Tuning a nanobody against a ribosomal subunit interface protein

The surface this nanobody covered lay mostly near its target's N-terminus: a strand with backbone available for pairing, a short loop, and a helix bearing acidic side chains. The target was a ribosomal subunit interface protein from the Patescibacteria group.

Target sequence: MQIIVKATNLDLTPAISDYIEAKIDPLGRFIKKFETKSEIKTEVEIARTTKHHRHGNIFYAEINLHLPRKILRAEHSDWDIRIAIDKARDKMQQEIKKYKEASTSMETTRKKVRKLRGK

Starting nanobody: QVQLQESGGGLVQPGGSLRLSCAASGRISSNSTLGWFRQAPGKGREFVASILVRNGNTDYTDSVKGRFTISRDNAKNTMYLQMNNLKPEDTATYYCARAPFTVPTPTASQFAHWGQGTQVTVSS

Every structure and binding outcome here was predicted, with no experimental measurement behind it. Residues are numbered sequentially along each chain, not by an antibody scheme. Each variant was made from the best design so far, called the parent sequence.

The first variant combined P100A, T105S and A112P in CDR3, and was predicted to bind about as tightly as the start. Alanine at 100 only grazed target S17 and E21, where proline had rested, while the new proline at 112 traded target L12 for T13, P14 and S17. Neither residue at 105 kept in touch with the target. Losses and gains may have cancelled, and the parent sequence stayed unchanged.

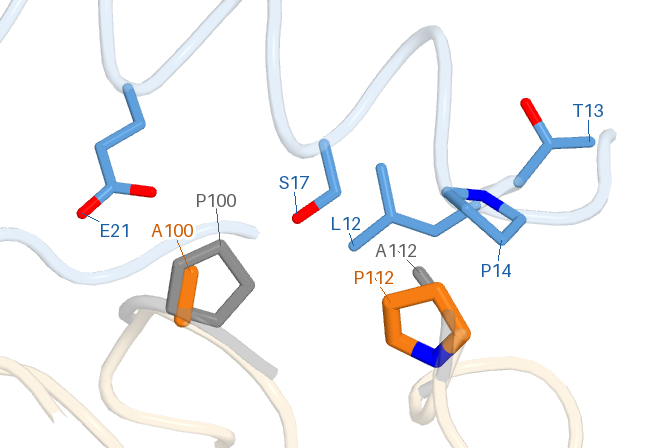
A112P and P100A beside target L12, P14, S17 and E21, with old side chains in gray, new ones in orange and target residues in blue. Dashes in these pictures mark polar contacts in a single prediction; only those that persist from model to model count as bonds in the text.

Together, S29R, T102I and V103T were expected to enhance affinity. In CDR1, arginine 29 replaced a hydrogen bond to target E21 with salt bridges to E21 and D25. In CDR3, isoleucine 102 kept the backbone pairing with target I3 and V5 and the contact with I4, but lay against Q2 instead of hydrogen bonding to it. Position 103 still only brushed target V5. This comparison could not divide the credit, and all three swaps entered the parent sequence.

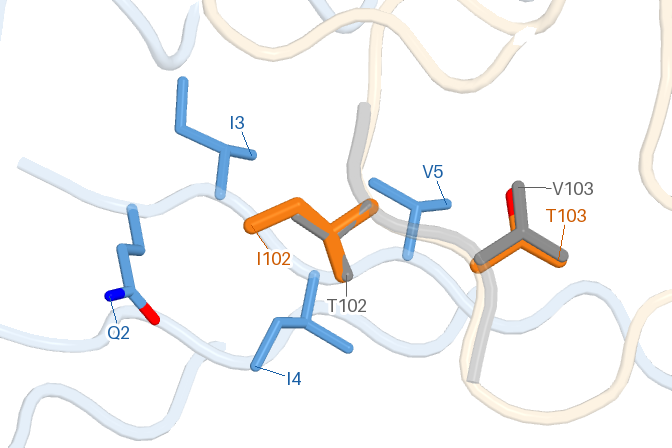
T102I and V103T along target Q2, I3, I4 and V5.

A variant with R29K, F101E and I102V was far less likely to bind, by the model, and could not be placed reliably on the target. The nanobody's F101 had sat between strand and helix, among target residues including I3, V5 and I20. Putting a carboxylate in that greasy spot, near target E21, was a plausible cause, although the other swaps could have contributed.

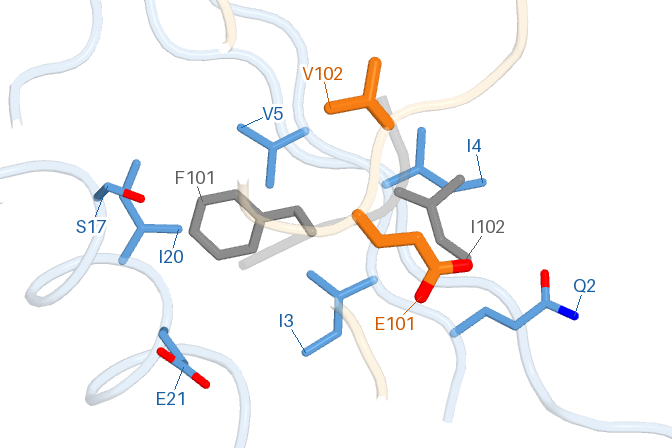
F101E and I102V overlaid on the parent's pose, with target I3, I4, V5, I20 and E21.

The combination of N31K, R54Q and P104A was predicted to bind much more weakly, and it too lacked a dependable structure. In the parent, N31 had hydrogen bonded to the backbone of target M1 and I3, R54 in CDR2 had formed a salt bridge with target E39, and P104 had leaned on target I4. Disturbing any of these might have mattered.

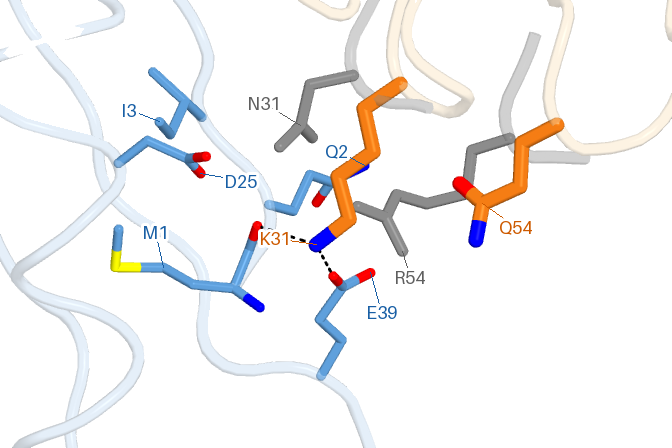
N31K and R54Q near target M1, Q2, I3 and E39.

On its own, A112G was expected to enhance affinity greatly. Alanine had touched target P14, whereas glycine only skimmed L12, T13, P14 and S17. Elsewhere, the nanobody's P104 gained contact with target K6, while its N31 and F101 lost target Q2 and S17, respectively. These contacts did not explain the gain; perhaps glycine let CDR3 adopt a less strained backbone shape. The swap was carried forward.

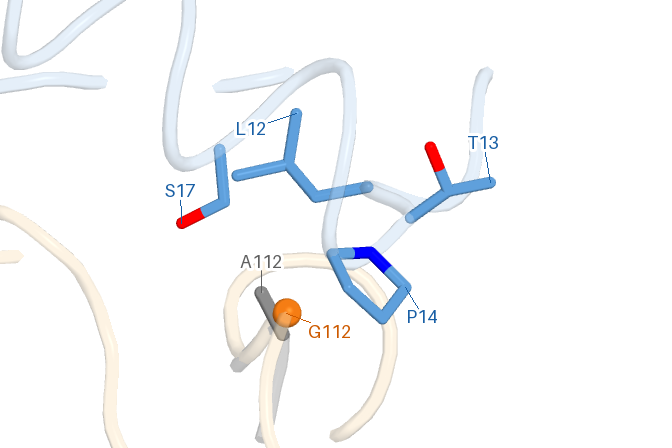
A112G next to target L12, T13, P14 and S17.

R29S, which restored the original serine, was predicted to bind more tightly and became the new parent sequence. The salt bridges to target E21 and D25 gave way to a hydrogen bond with E21, and the nanobody's N31 regained target Q2 as its P104 let go of target K6. Surface salt bridges often barely repay the cost of shedding water and immobilizing a long side chain, which may have been the case here.

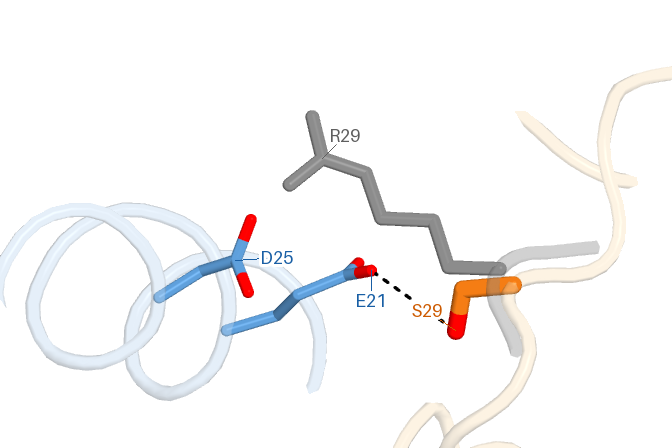
R29S with target E21 and D25.

The CDR3 swap H113K made the nanobody far less likely to bind, by the model. Lysine still lay against target P14 and turned histidine's hydrogen bond with target D18 into a salt bridge, but the nanobody's S29 lost its bond to target E21. The compact ring may have seated the loop better than a flexible, charged chain could.

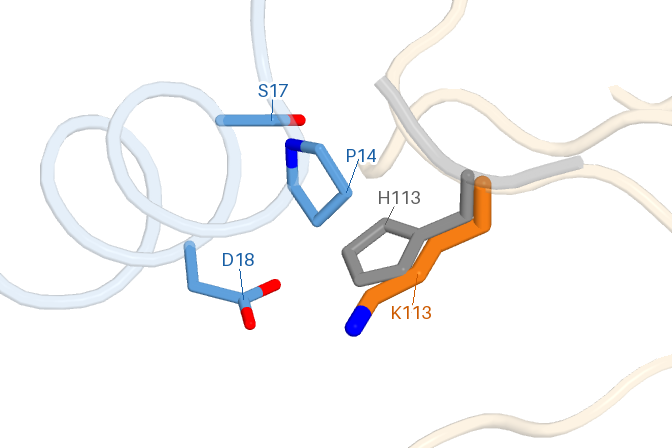
H113K beside target P14, S17 and D18.

Much weaker binding was predicted for R54K, P104T and G112S together. Lysine 54 preserved the salt bridge to target E39, threonine 104 scarcely reached target I4, and serine 112 met target L12 and hydrogen bonded to S17. Meanwhile, the nanobody's H113 lost its bond to target D18. CDR3 may have shifted unfavorably, but no single swap could be blamed.

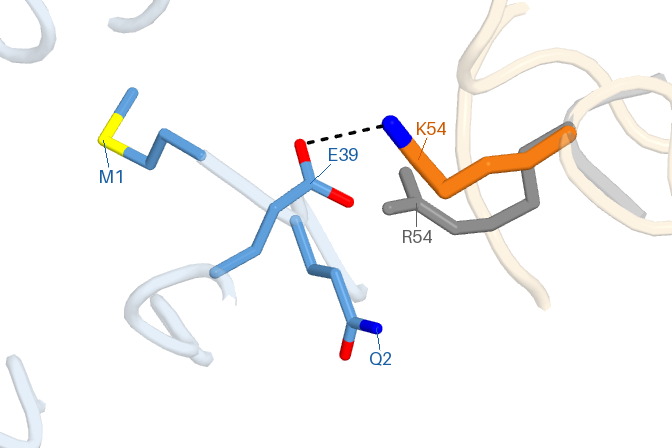
R54K near target M1, Q2 and E39.

G112N alone was expected to reduce affinity sharply. Where glycine had hardly made contact, asparagine hydrogen bonded to target D18. However, the nanobody's S109 lost target D11 and exchanged its backbone pairing with target L12 for a side-chain bond, and its S29 released target E21. Making room for the side chain apparently cost more than the new bond returned.

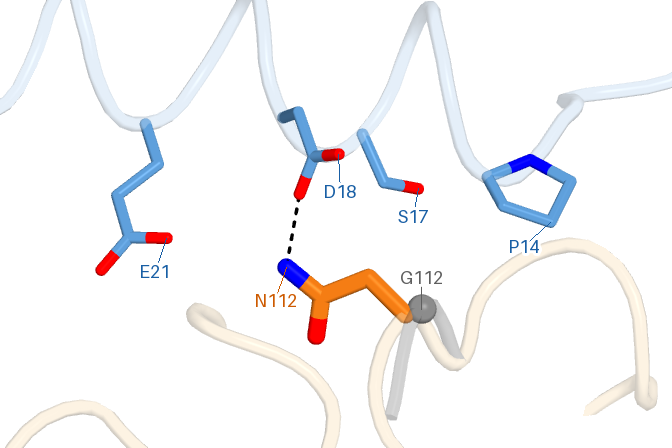
G112N with target P14, S17, D18 and E21, the parent overlaid on the variant's pose.

With the reversion I102T, the design was far less likely to bind, by the model, and no reliable complex emerged. Isoleucine had covered target Q2 and I4, and its larger nonpolar surface probably helped secure the paired strands. Threonine had made the same backbone bonds in the starting design, so its effect may have depended on the surrounding sequence.

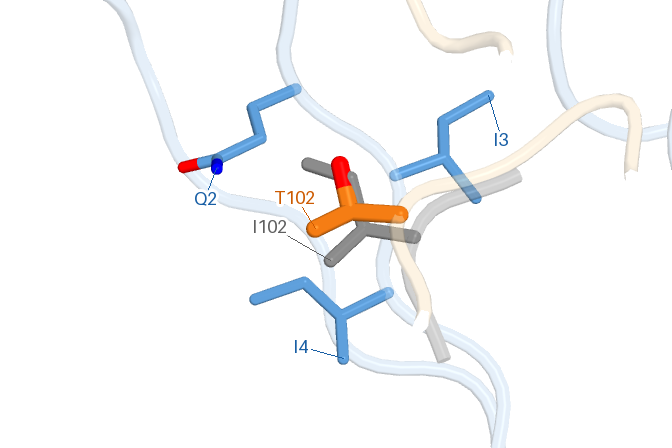
I102T alongside target Q2, I3 and I4.

The N31Y variant was predicted to bind far more weakly, with its position on the target left uncertain. Asparagine's small amide had reached the backbone of target M1 and I3. A bulky aromatic ring presumably could not reproduce those bonds in the same space.

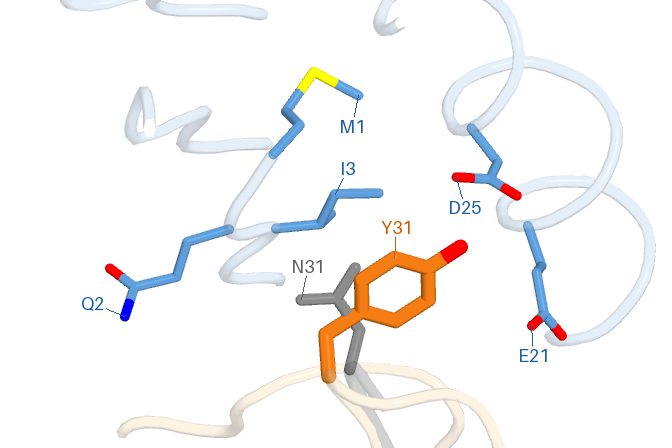
N31Y near target M1, Q2, I3, E21 and D25.

S109P was expected to leave affinity essentially unchanged. Like serine, proline rested on target D11 and kept the backbone hydrogen bond with target L12. Proline has no backbone NH to donate, so that bond evidently used its carbonyl oxygen. The parent sequence retained serine.

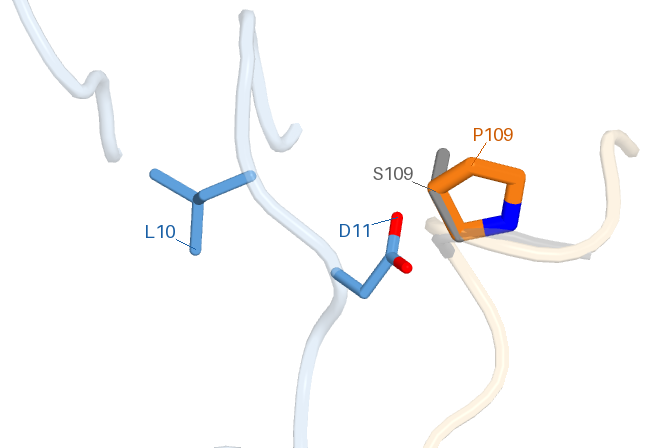
S109P beside target L10 and D11.

At the same position, S109Y was expected to reduce affinity substantially. Tyrosine preserved the contacts with target D11 and L12 and also reached A7, so the contacts offered no clear explanation. Given that serine and proline both fitted, bulk was a possible problem.

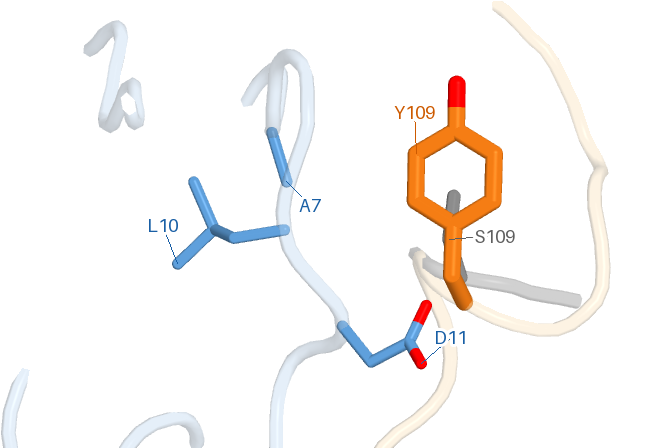
S109Y beside target A7, L10 and D11.

Combining N31V, I102L and G112Y made binding much less likely, by the model, and gave no trustworthy structure. Valine lacked the amide that had bonded to target M1 and I3, leucine changed the branching of the side chain over target I4, and tyrosine added a ring where glycine had been favored. Any of these could have been responsible.

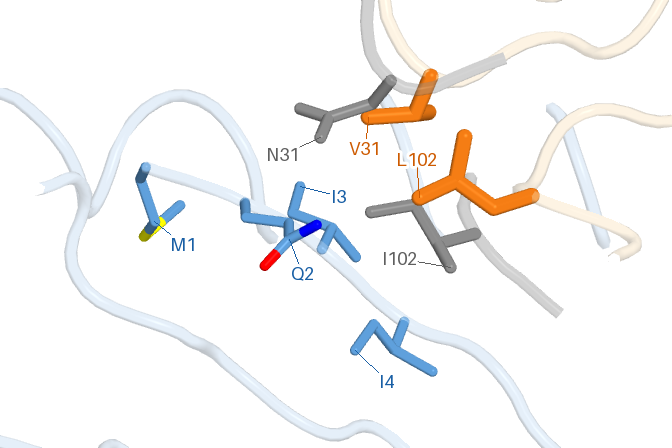
I102L and N31V along target M1, Q2, I3 and I4.

A variant carrying N31Q, P104L and H113L was predicted to bind much more weakly, and its contacts could not be read with confidence. Glutamine lengthened the side chain that had reached the target backbone, leucine 104 replaced the rigid ring on target I4, and leucine 113 had no polar group for target D18. Their separate effects remained unknown.

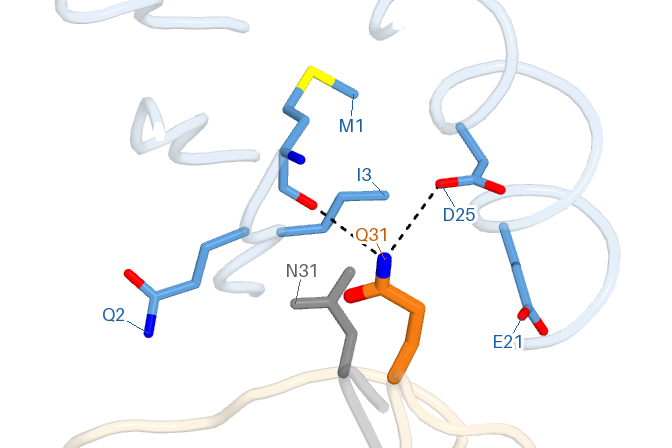
N31Q near target M1, Q2, I3, E21 and D25.

The best design overall was the parent sequence left by R29S. It differed from the start by T102I, V103T and A112G, and was predicted to bind far more tightly. Single swaps supported I102 and G112, whereas V103T was never tested alone.

Final nanobody: QVQLQESGGGLVQPGGSLRLSCAASGRISSNSTLGWFRQAPGKGREFVASILVRNGNTDYTDSVKGRFTISRDNAKNTMYLQMNNLKPEDTATYYCARAPFITPTPTASQFGHWGQGTQVTVSS

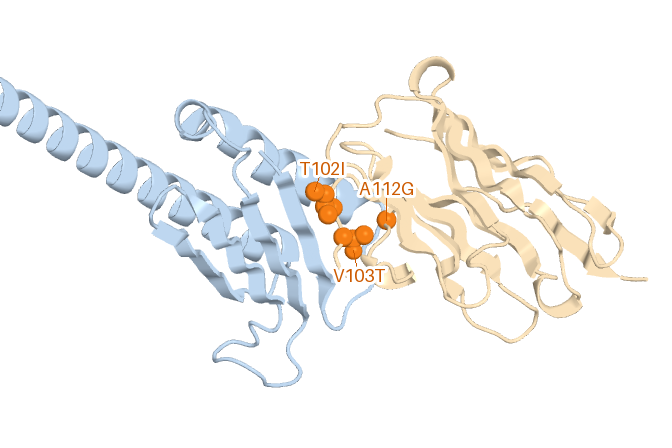
The final complex, with the target in pale blue, the nanobody in pale orange and side chains that differ from the start as orange spheres.

Against this target, the predictions favored a CDR3 that paired its backbone with target I3 and V5 and surrounded that pairing with nonpolar side chains: isoleucine at 102, phenylalanine at 101 between strand and helix, and proline at 104 over target I4. They also favored compact polar residues on the nanobody, with N31 bonding to the strand's backbone, S29 to target E21 and H113 to target D18. The nanobody's R54 paired with target E39, and its untested Q110 bonded to target A7. The case for nanobody F101, P104 and R54 was less direct, since they changed only alongside other swaps.

Near the target's loop, the predictions preferred glycine at nanobody position 112 and accepted serine or proline at 109. They argued against tyrosine at 31 or 109, threonine at 102, and reaching for the acidic helix with arginine at 29 or lysine at 113, even though both formed salt bridges.